Side-chain replacements in a minibinder against ZapA

The target was cell division protein ZapA from Nitrososphaerota.

Target sequence: MITKQITVNGNTYKVILTDQVISYVNSLKRLYENTSYEDPETFEQVSSEIAATVGEIATAIDPPADEGDLDGIIQEIIRSVDSRAAEMEQQLSKSRSSR

Starting binder sequence: SLRERERELRYEVYLLPKEIHDIVKAKGLPKKIIYTAIFLVAMAFAKAKKAKTRREKIRILEEGVSQLKGILAYVKAA

Co-folded model of the target and the binder:
């Protein structure tokens, strides 16, 4: 379990990156990347899923995110999750080499 | 009517991210700008869904449109 400190607009937040939070972040990335502009109803449905996923991630932010900071915090969480995945792979490779 | 105004705003909120996306891709700007636009749409729709009156829904959607138009102006100028 990793805690990340994030500063957005001069405000400092701590985020707990549990496996569940990481799962929601990966889901959010997929929703962002697969957003379709084919018709308004489909887009609104995807937006509803995005809002629900953001809500789950927001519960891991302490103190609760200011509304104007939330997007910035989420994008930094996405970056941290990507960096953690790369760091874990590197650590695992080092552990194998050392042993 | 207020109902017609709300429908117009929802359509505009839907169209702006598409235009932002196309410009970001055409100019090779950071993808995070697209994510911000999509985030703003999702939050606007979620807040409007929770609103008790149509006038409040309209106010929320107008704010969303204003924010998205700001991003649009930014990417056009970039």
């Amino acid at each position: 379990m990793i805690t990340k400190q994030i500063t957005v607009n001069g405000n400092t937040y701590k985020v707990i990156l549990t496996d569940q939070v990481i799962s929601y972040v990966n889901s959010l990335k997929r929703l962002y990347e697969n957003t379709s502009y084919e018709d308004p109803e489909t887009f609104e449905q995807v937006s509803s899923e995005i809002a629900a996923t953001v809500g789950e991630i927001a519960t891991a932010i302490d103190p609760p995110a200011d509304e104007g900071d939330l997007d910035g915090i989420i994008q930094e969480i996405i970056r941290s999750v990507d960096s953690r995945a790369a760091e874990m792979e590197q650590q695992l490779s080092k552990s194998r080499s050392s042993r | 009517s207020l109902r017609e105004r709300e429908r117009e705003l929802r359509y505009e909120v839907y169209l702006l991210p598409k235009e932002i996306h196309d410009i970001v891709k055409a100019k090779g700007l950071p993808k995070k700008i697209i994510y911000t636009a999509i985030f703003l749409v999702a939050m606007a729709f979620a807040k409007a869904k929770k609103a008790k009156t149509r006038r409040e829904k309209i106010r929320i959607l107008e704010e969303g449109v204003s924010q998205l138009k700001g991003i649009l102006a930014y990417v056009k100028a970039a």

All the structures and binding effects that follow were predicted by computation, and none was measured.

With K18L and K32T, the first mutant's predicted affinity for the target stayed about where it was. Leu18 lay against the target's Tyr37, as the lysine had. Thr32 kept a backbone hydrogen bond to the target's Gln75 and added packing against it. Elsewhere, the binder's Tyr35 lost its hydrogen bond to target Glu33, and its Phe45 left target Ser47. The starting design remained the baseline, the best design so far.

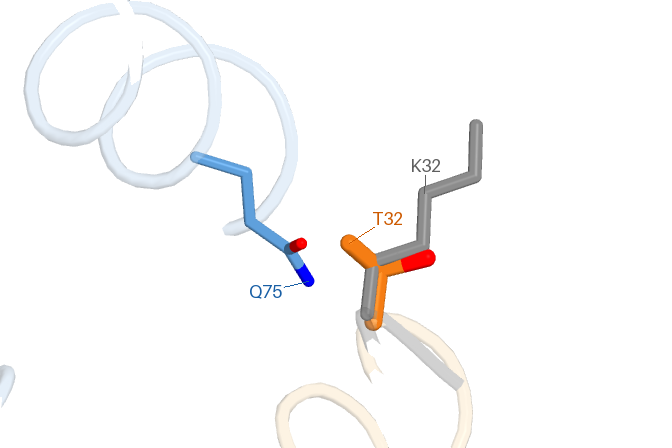
K32T beside target Gln75, with the old side chain in gray, the new one in orange and target residues in blue. Dashes in these pictures mark polar contacts in a single prediction; only those that persist from model to model count as bonds in the text.

As a result of E4R and Y14F, predicted affinity was gained. Binder position 4 had no steady contact before or after. At position 14, on the first helix, removing the hydroxyl cost a hydrogen bond to the backbone of target Tyr37, but the ring still covered target Tyr37, Asp39, Pro40 and Phe43. The binder's Pro17 also reached that tyrosine, while its Tyr11 left target Pro40. A less polar ring may have suited this patch, although neither replacement was tested alone. Both entered the baseline.

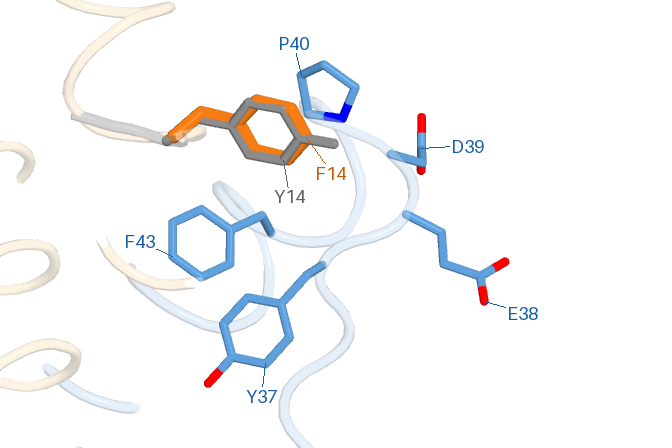
Y14F with target Tyr37, Asp39, Pro40 and Phe43.

Set against the new baseline, K31H came out equivalent in predicted binding. Lys31, on the binder's second helix, had only grazed target Glu33, and histidine found no lasting partner. The hydrogen bond from binder Tyr35 to that glutamate also disappeared. The lysine was retained.

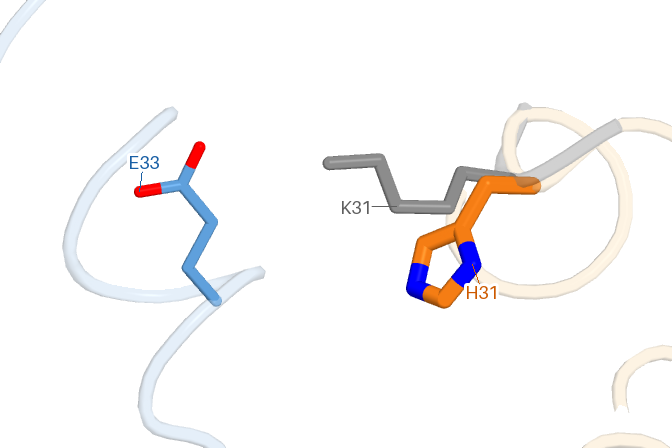
K31H with target Glu33.

Per the model, F39H probably did not alter affinity for the target. Histidine rested on target Val54, Leu70 and Asp71 just as phenylalanine had, suggesting that a flat ring could serve here even when it was more polar. The baseline kept Phe39.

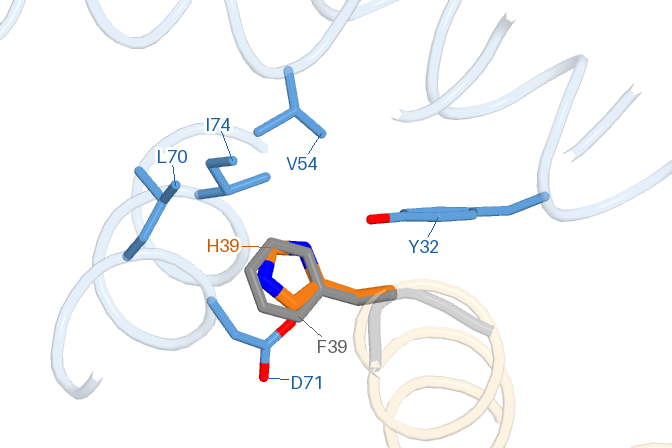
F39H with target Val54, Leu70 and Asp71.

The pair K18Y and I38W was predicted to be unfavorable for binding. Tyr18 traded the lysine's packing on target Tyr37 for a hydrogen bond to that residue's backbone and contact with target Thr35. Trp38 kept the isoleucine's contacts with target Tyr32 and Thr35 and added Phe43. The binder's Tyr11 and Tyr35 gained packing too, but its Pro17 and His21 came away from target Tyr37, and Pro17 from target Phe43 as well. The larger rings may have displaced this stretch of the first helix, though the blame could not be assigned to either one. Neither was kept.

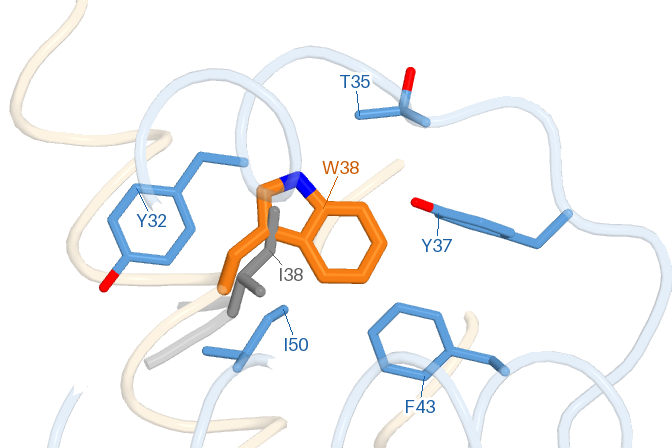
I38W with target Tyr32, Thr35, Tyr37 and Phe43.

The binder bearing K47L was predicted to engage the target about as tightly as the baseline did. The lysine's salt bridge to target Glu67 vanished, and leucine made no steady contact in its place. That bridge apparently contributed little, as is common when water competes for the charges. The baseline was unchanged.

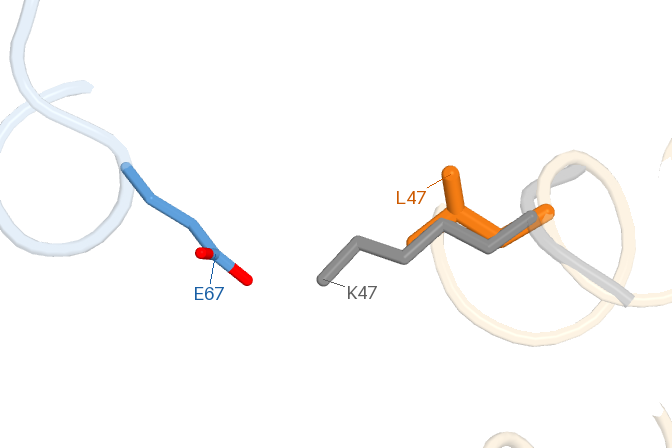
K47L with target Glu67.

With R10A, predicted affinity fell sharply. The mutant could not be placed reliably on the target, so there were no new contacts to interpret. In the baseline, Arg10 only brushed target Glu44, although the two had formed a salt bridge in the starting design. So light a contact did not explain so large a loss. Arginine stayed.

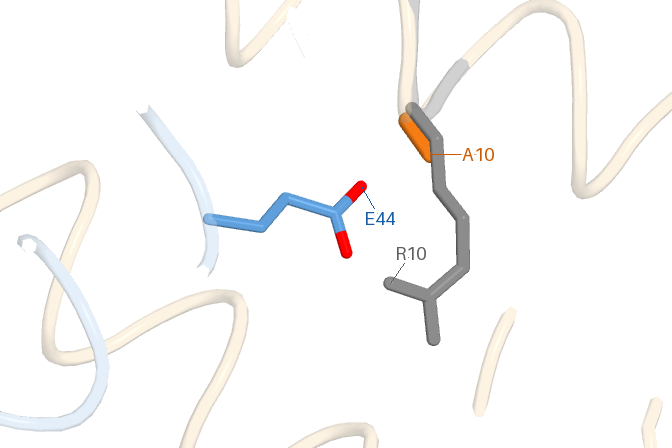
R10A with target Glu44, the mutant superimposed on the baseline pose.

As a result of F45K, computed affinity was neither gained nor lost. Phenylalanine had leaned on target Phe43 and Glu44, whereas lysine lay along Glu44 and formed a salt bridge with it. The charge pair may have made up for the lost aromatic packing, but the replacement was not carried forward.

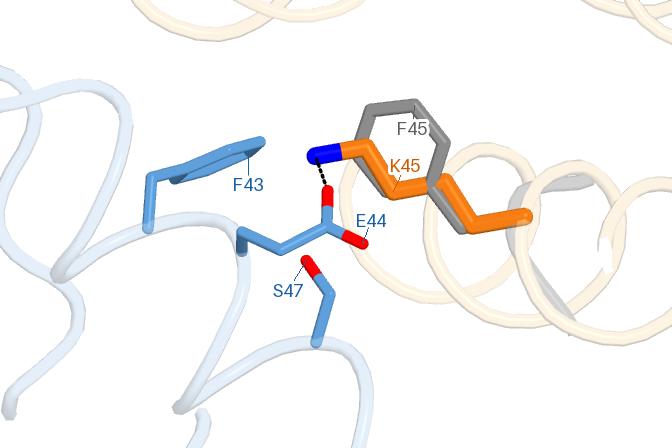
F45K with target Phe43, Glu44 and Ser47.

Compared with the baseline, Y35W was stronger in predicted binding. The binder's tyrosine had packed against target Tyr32 and Glu33, with a hydrogen bond to the latter. Tryptophan gave up the glutamate, kept Tyr32 and reached the target's Lys29 and Ile78. Its broader ring plausibly buried enough nonpolar surface to outweigh the hydrogen bond. This mutant became the baseline.

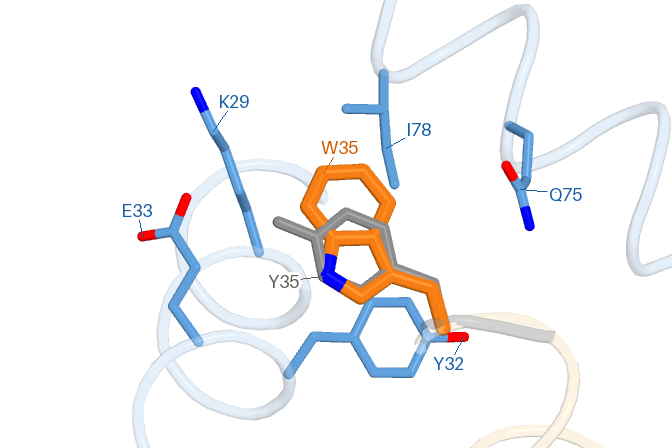
Y35W with target Lys29, Tyr32, Glu33 and Ile78.

Per the model, F14K probably lowered affinity a great deal. Lysine held none of the ring's contacts with target Tyr37, Asp39, Pro40 and Phe43. The binder shifted on the target, and its Lys31 lost the salt bridge to target Glu33 that it made in the baseline. A flexible, charged chain seemed a poor substitute on this largely nonpolar patch, and it was dropped.

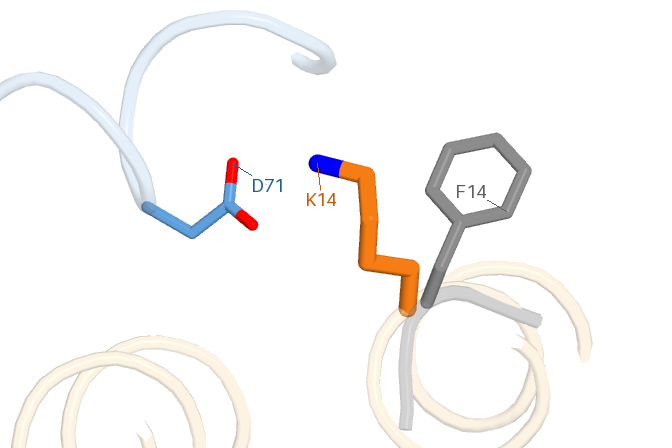
F14K with target Asp71, the baseline binder superimposed on the mutant's pose.

R10H was predicted to be neutral for binding. In this baseline Arg10 formed a salt bridge with target Glu44, and histidine replaced it with a hydrogen bond. Taken with the alanine mutant, this suggested that the position needed a polar side chain able to reach the glutamate, though not necessarily a full charge. Arg10 was retained.

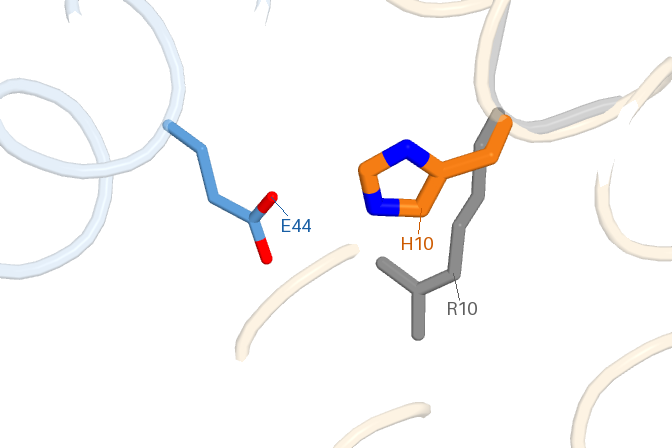
R10H with target Glu44.

The binder bearing F14N was expected to engage the target far less tightly than the baseline did. No dependable bound arrangement emerged for it. Presumably the small, polar asparagine could not cover the target surface from Tyr37 to Phe43 as the ring had, and the baseline stood.

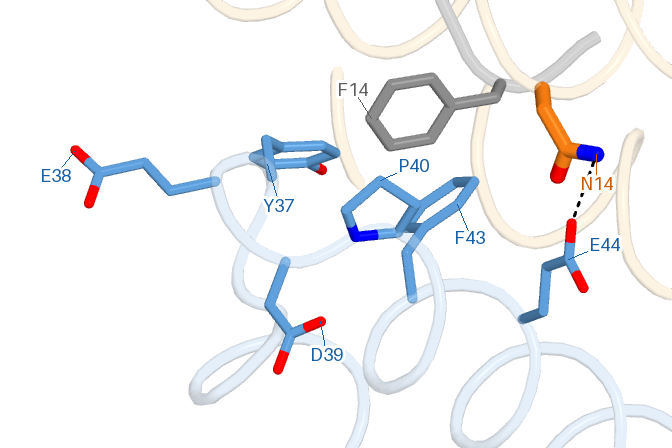
F14N with target Tyr37, Asp39, Pro40 and Phe43.

With F39Y, modelled affinity held roughly level. Tyrosine preserved the packing against target Val54 and Asp71, though not Leu70. As with histidine, another ring was tolerated without offering an advantage, so phenylalanine remained.

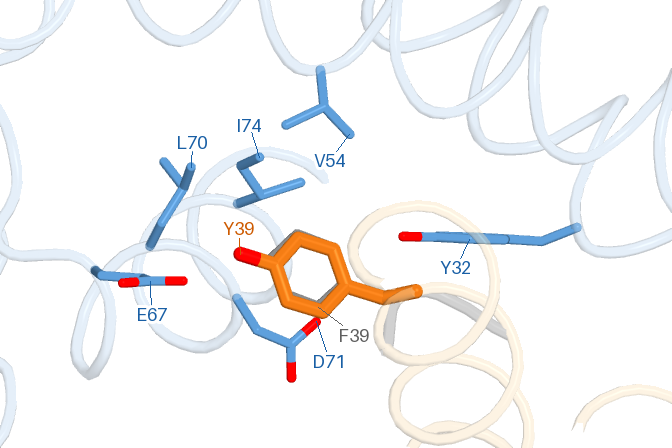
F39Y with target Val54, Leu70 and Asp71.

As a result of F14I, predicted affinity was lost, though less severely than with lysine or asparagine. Isoleucine still touched target Pro40 and Phe43 but missed Tyr37 and Asp39, and the bridge from binder Lys31 to target Glu33 was gone. Nonpolar character seemed to do part of the job, with the reach of a ring needed for the rest. The baseline kept Phe14.

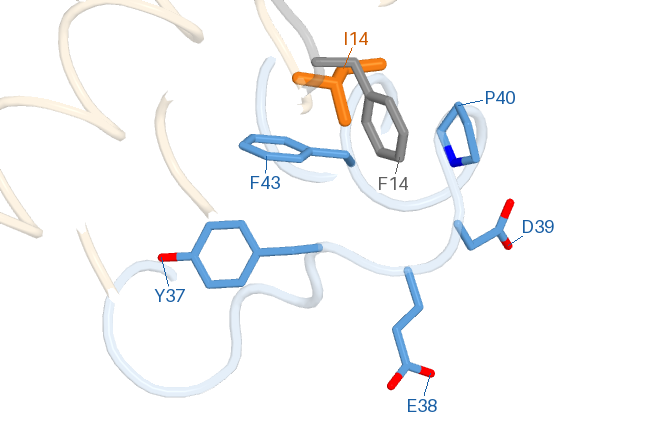
F14I with target Tyr37, Asp39, Pro40 and Phe43.

Against the baseline, F39V was much weaker in predicted binding. Valine lost target Val54, Leu70 and Asp71 and met target Tyr32 instead. New contacts from binder Ala42 to target Ala51 and from binder Phe45 to target Phe43 did not compensate. The short, branched side chain probably left empty a space that the rings had filled, and it was not adopted.

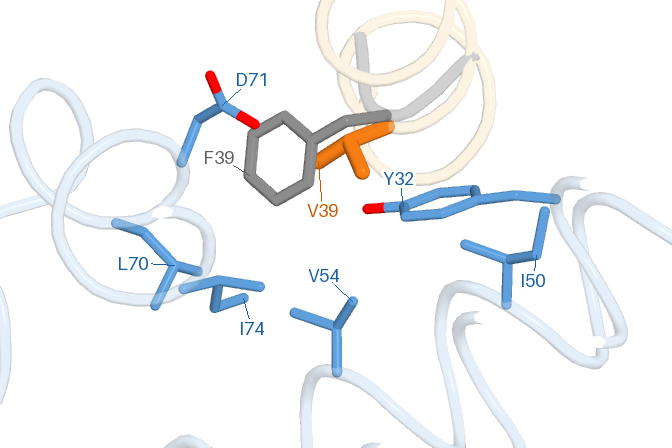
F39V with target Tyr32, Val54, Leu70 and Asp71.

Per the model, I38L probably boosted affinity for the target. Leucine held on to target Tyr32 and Thr35 and extended to Tyr37 and Phe43. Here too, the binder's Ala42 gained target Ala51 and its Phe45 gained target Phe43. Leucine is the same size as isoleucine but branches farther from the backbone, so the benefit likely came from shape. Leu38 joined the baseline.

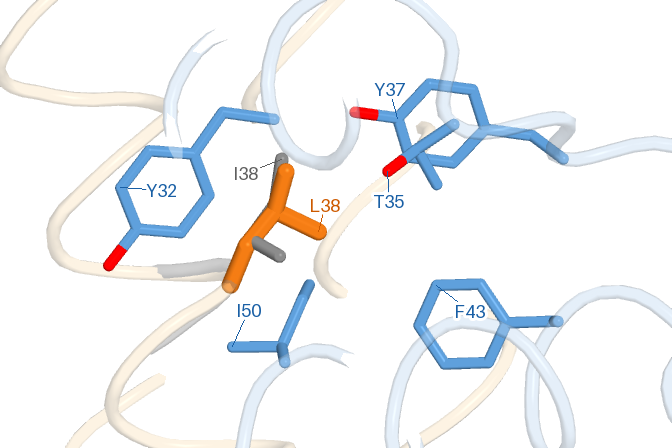
I38L with target Tyr32, Thr35, Tyr37 and Phe43.

Together, K32R and K47R were neutral for predicted binding. Arg32 maintained the backbone hydrogen bond to target Gln75 and added packing there, while Arg47 failed to keep the lysine's salt bridge with target Glu67. The effects may have been small or may have cancelled. Both lysines stayed.

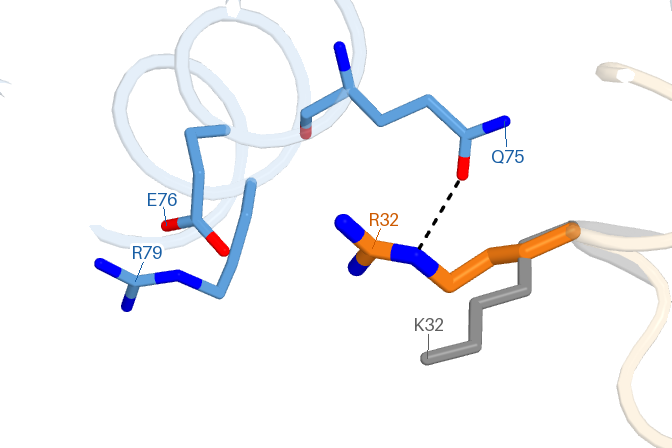
K32R with target Gln75, Glu76 and Arg79.

The binder bearing T36D was predicted to hold the target less tightly than the baseline did. Threonine had hydrogen-bonded to target Asp71 and Gln75 and nestled against Asp71. Aspartate kept the bond to Gln75 but brought a negative charge close to that of Asp71. Their repulsion was the likely cause, and may also explain why binder Lys32 lost its backbone bond to target Gln75 and binder Leu38 left target Tyr37. Threonine was retained.

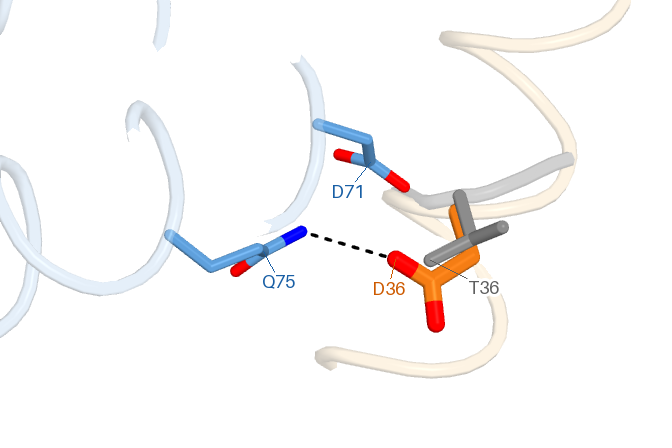
T36D with target Asp71 and Gln75.

With K18F and L38F, predicted affinity dropped steeply, and the model could not settle on a placement for the binder. Lys18 had rested on target Tyr37, and Leu38 had fitted among target Tyr32, Thr35, Tyr37 and Phe43. Crowding was a plausible reason, as with the earlier pair of rings at these positions, but again the two replacements could not be separated. Neither was kept.

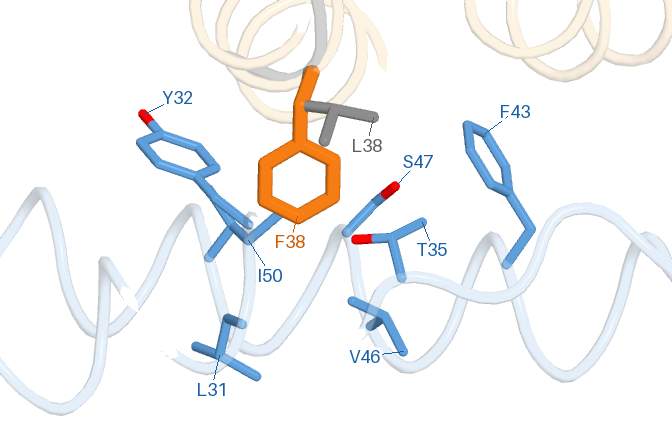
L38F with target Tyr32, Thr35, Phe43 and Ile50, the mutant superimposed on the baseline pose.

The best design overall carried E4R, Y14F, Y35W and I38L, and its predicted binding was far better than that of the starting design.

Final binder sequence: SLRRRERELRYEVFLLPKEIHDIVKAKGLPKKIIWTALFLVAMAFAKAKKAKTRREKIRILEEGVSQLKGILAYVKAA

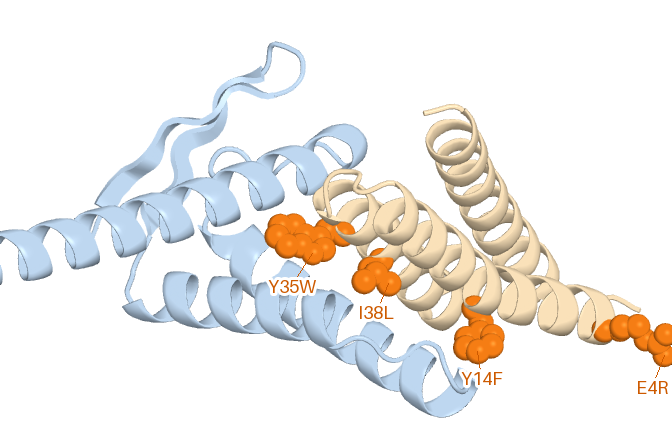
The whole final complex, with the target in pale blue, the binder in pale orange and the side chains that differ from the start as orange spheres.

So what did this target want from a binder? On the binder's first helix, the predictions favored an aromatic ring at position 14, phenylalanine in the best design, spread across the target's loop residues Tyr37 and Asp39 and the adjoining Pro40 and Phe43. They also favored a polar partner for target Glu44 at position 10, either arginine or histidine.

On the second helix, they favored tryptophan at position 35 against target Tyr32 and Ile78, threonine at 36 bonded to target Asp71 and Gln75, and leucine at 38 among target Tyr32, Thr35, Tyr37 and Phe43. Position 39 called for a ring over target Val54 and Asp71, with phenylalanine, histidine and tyrosine about equal. Binder positions 31, 32, 45 and 47 tolerated the replacements tried.

The predictions argued against alanine at binder position 10, lysine, asparagine or isoleucine at 14, a negative charge at 36, a short side chain such as valine at 39, and aromatic rings at 18 and 38 together. On the whole, they favored nonpolar side chains shaped to the target's surface, supported by polar contacts to its Glu44, Asp71 and Gln75.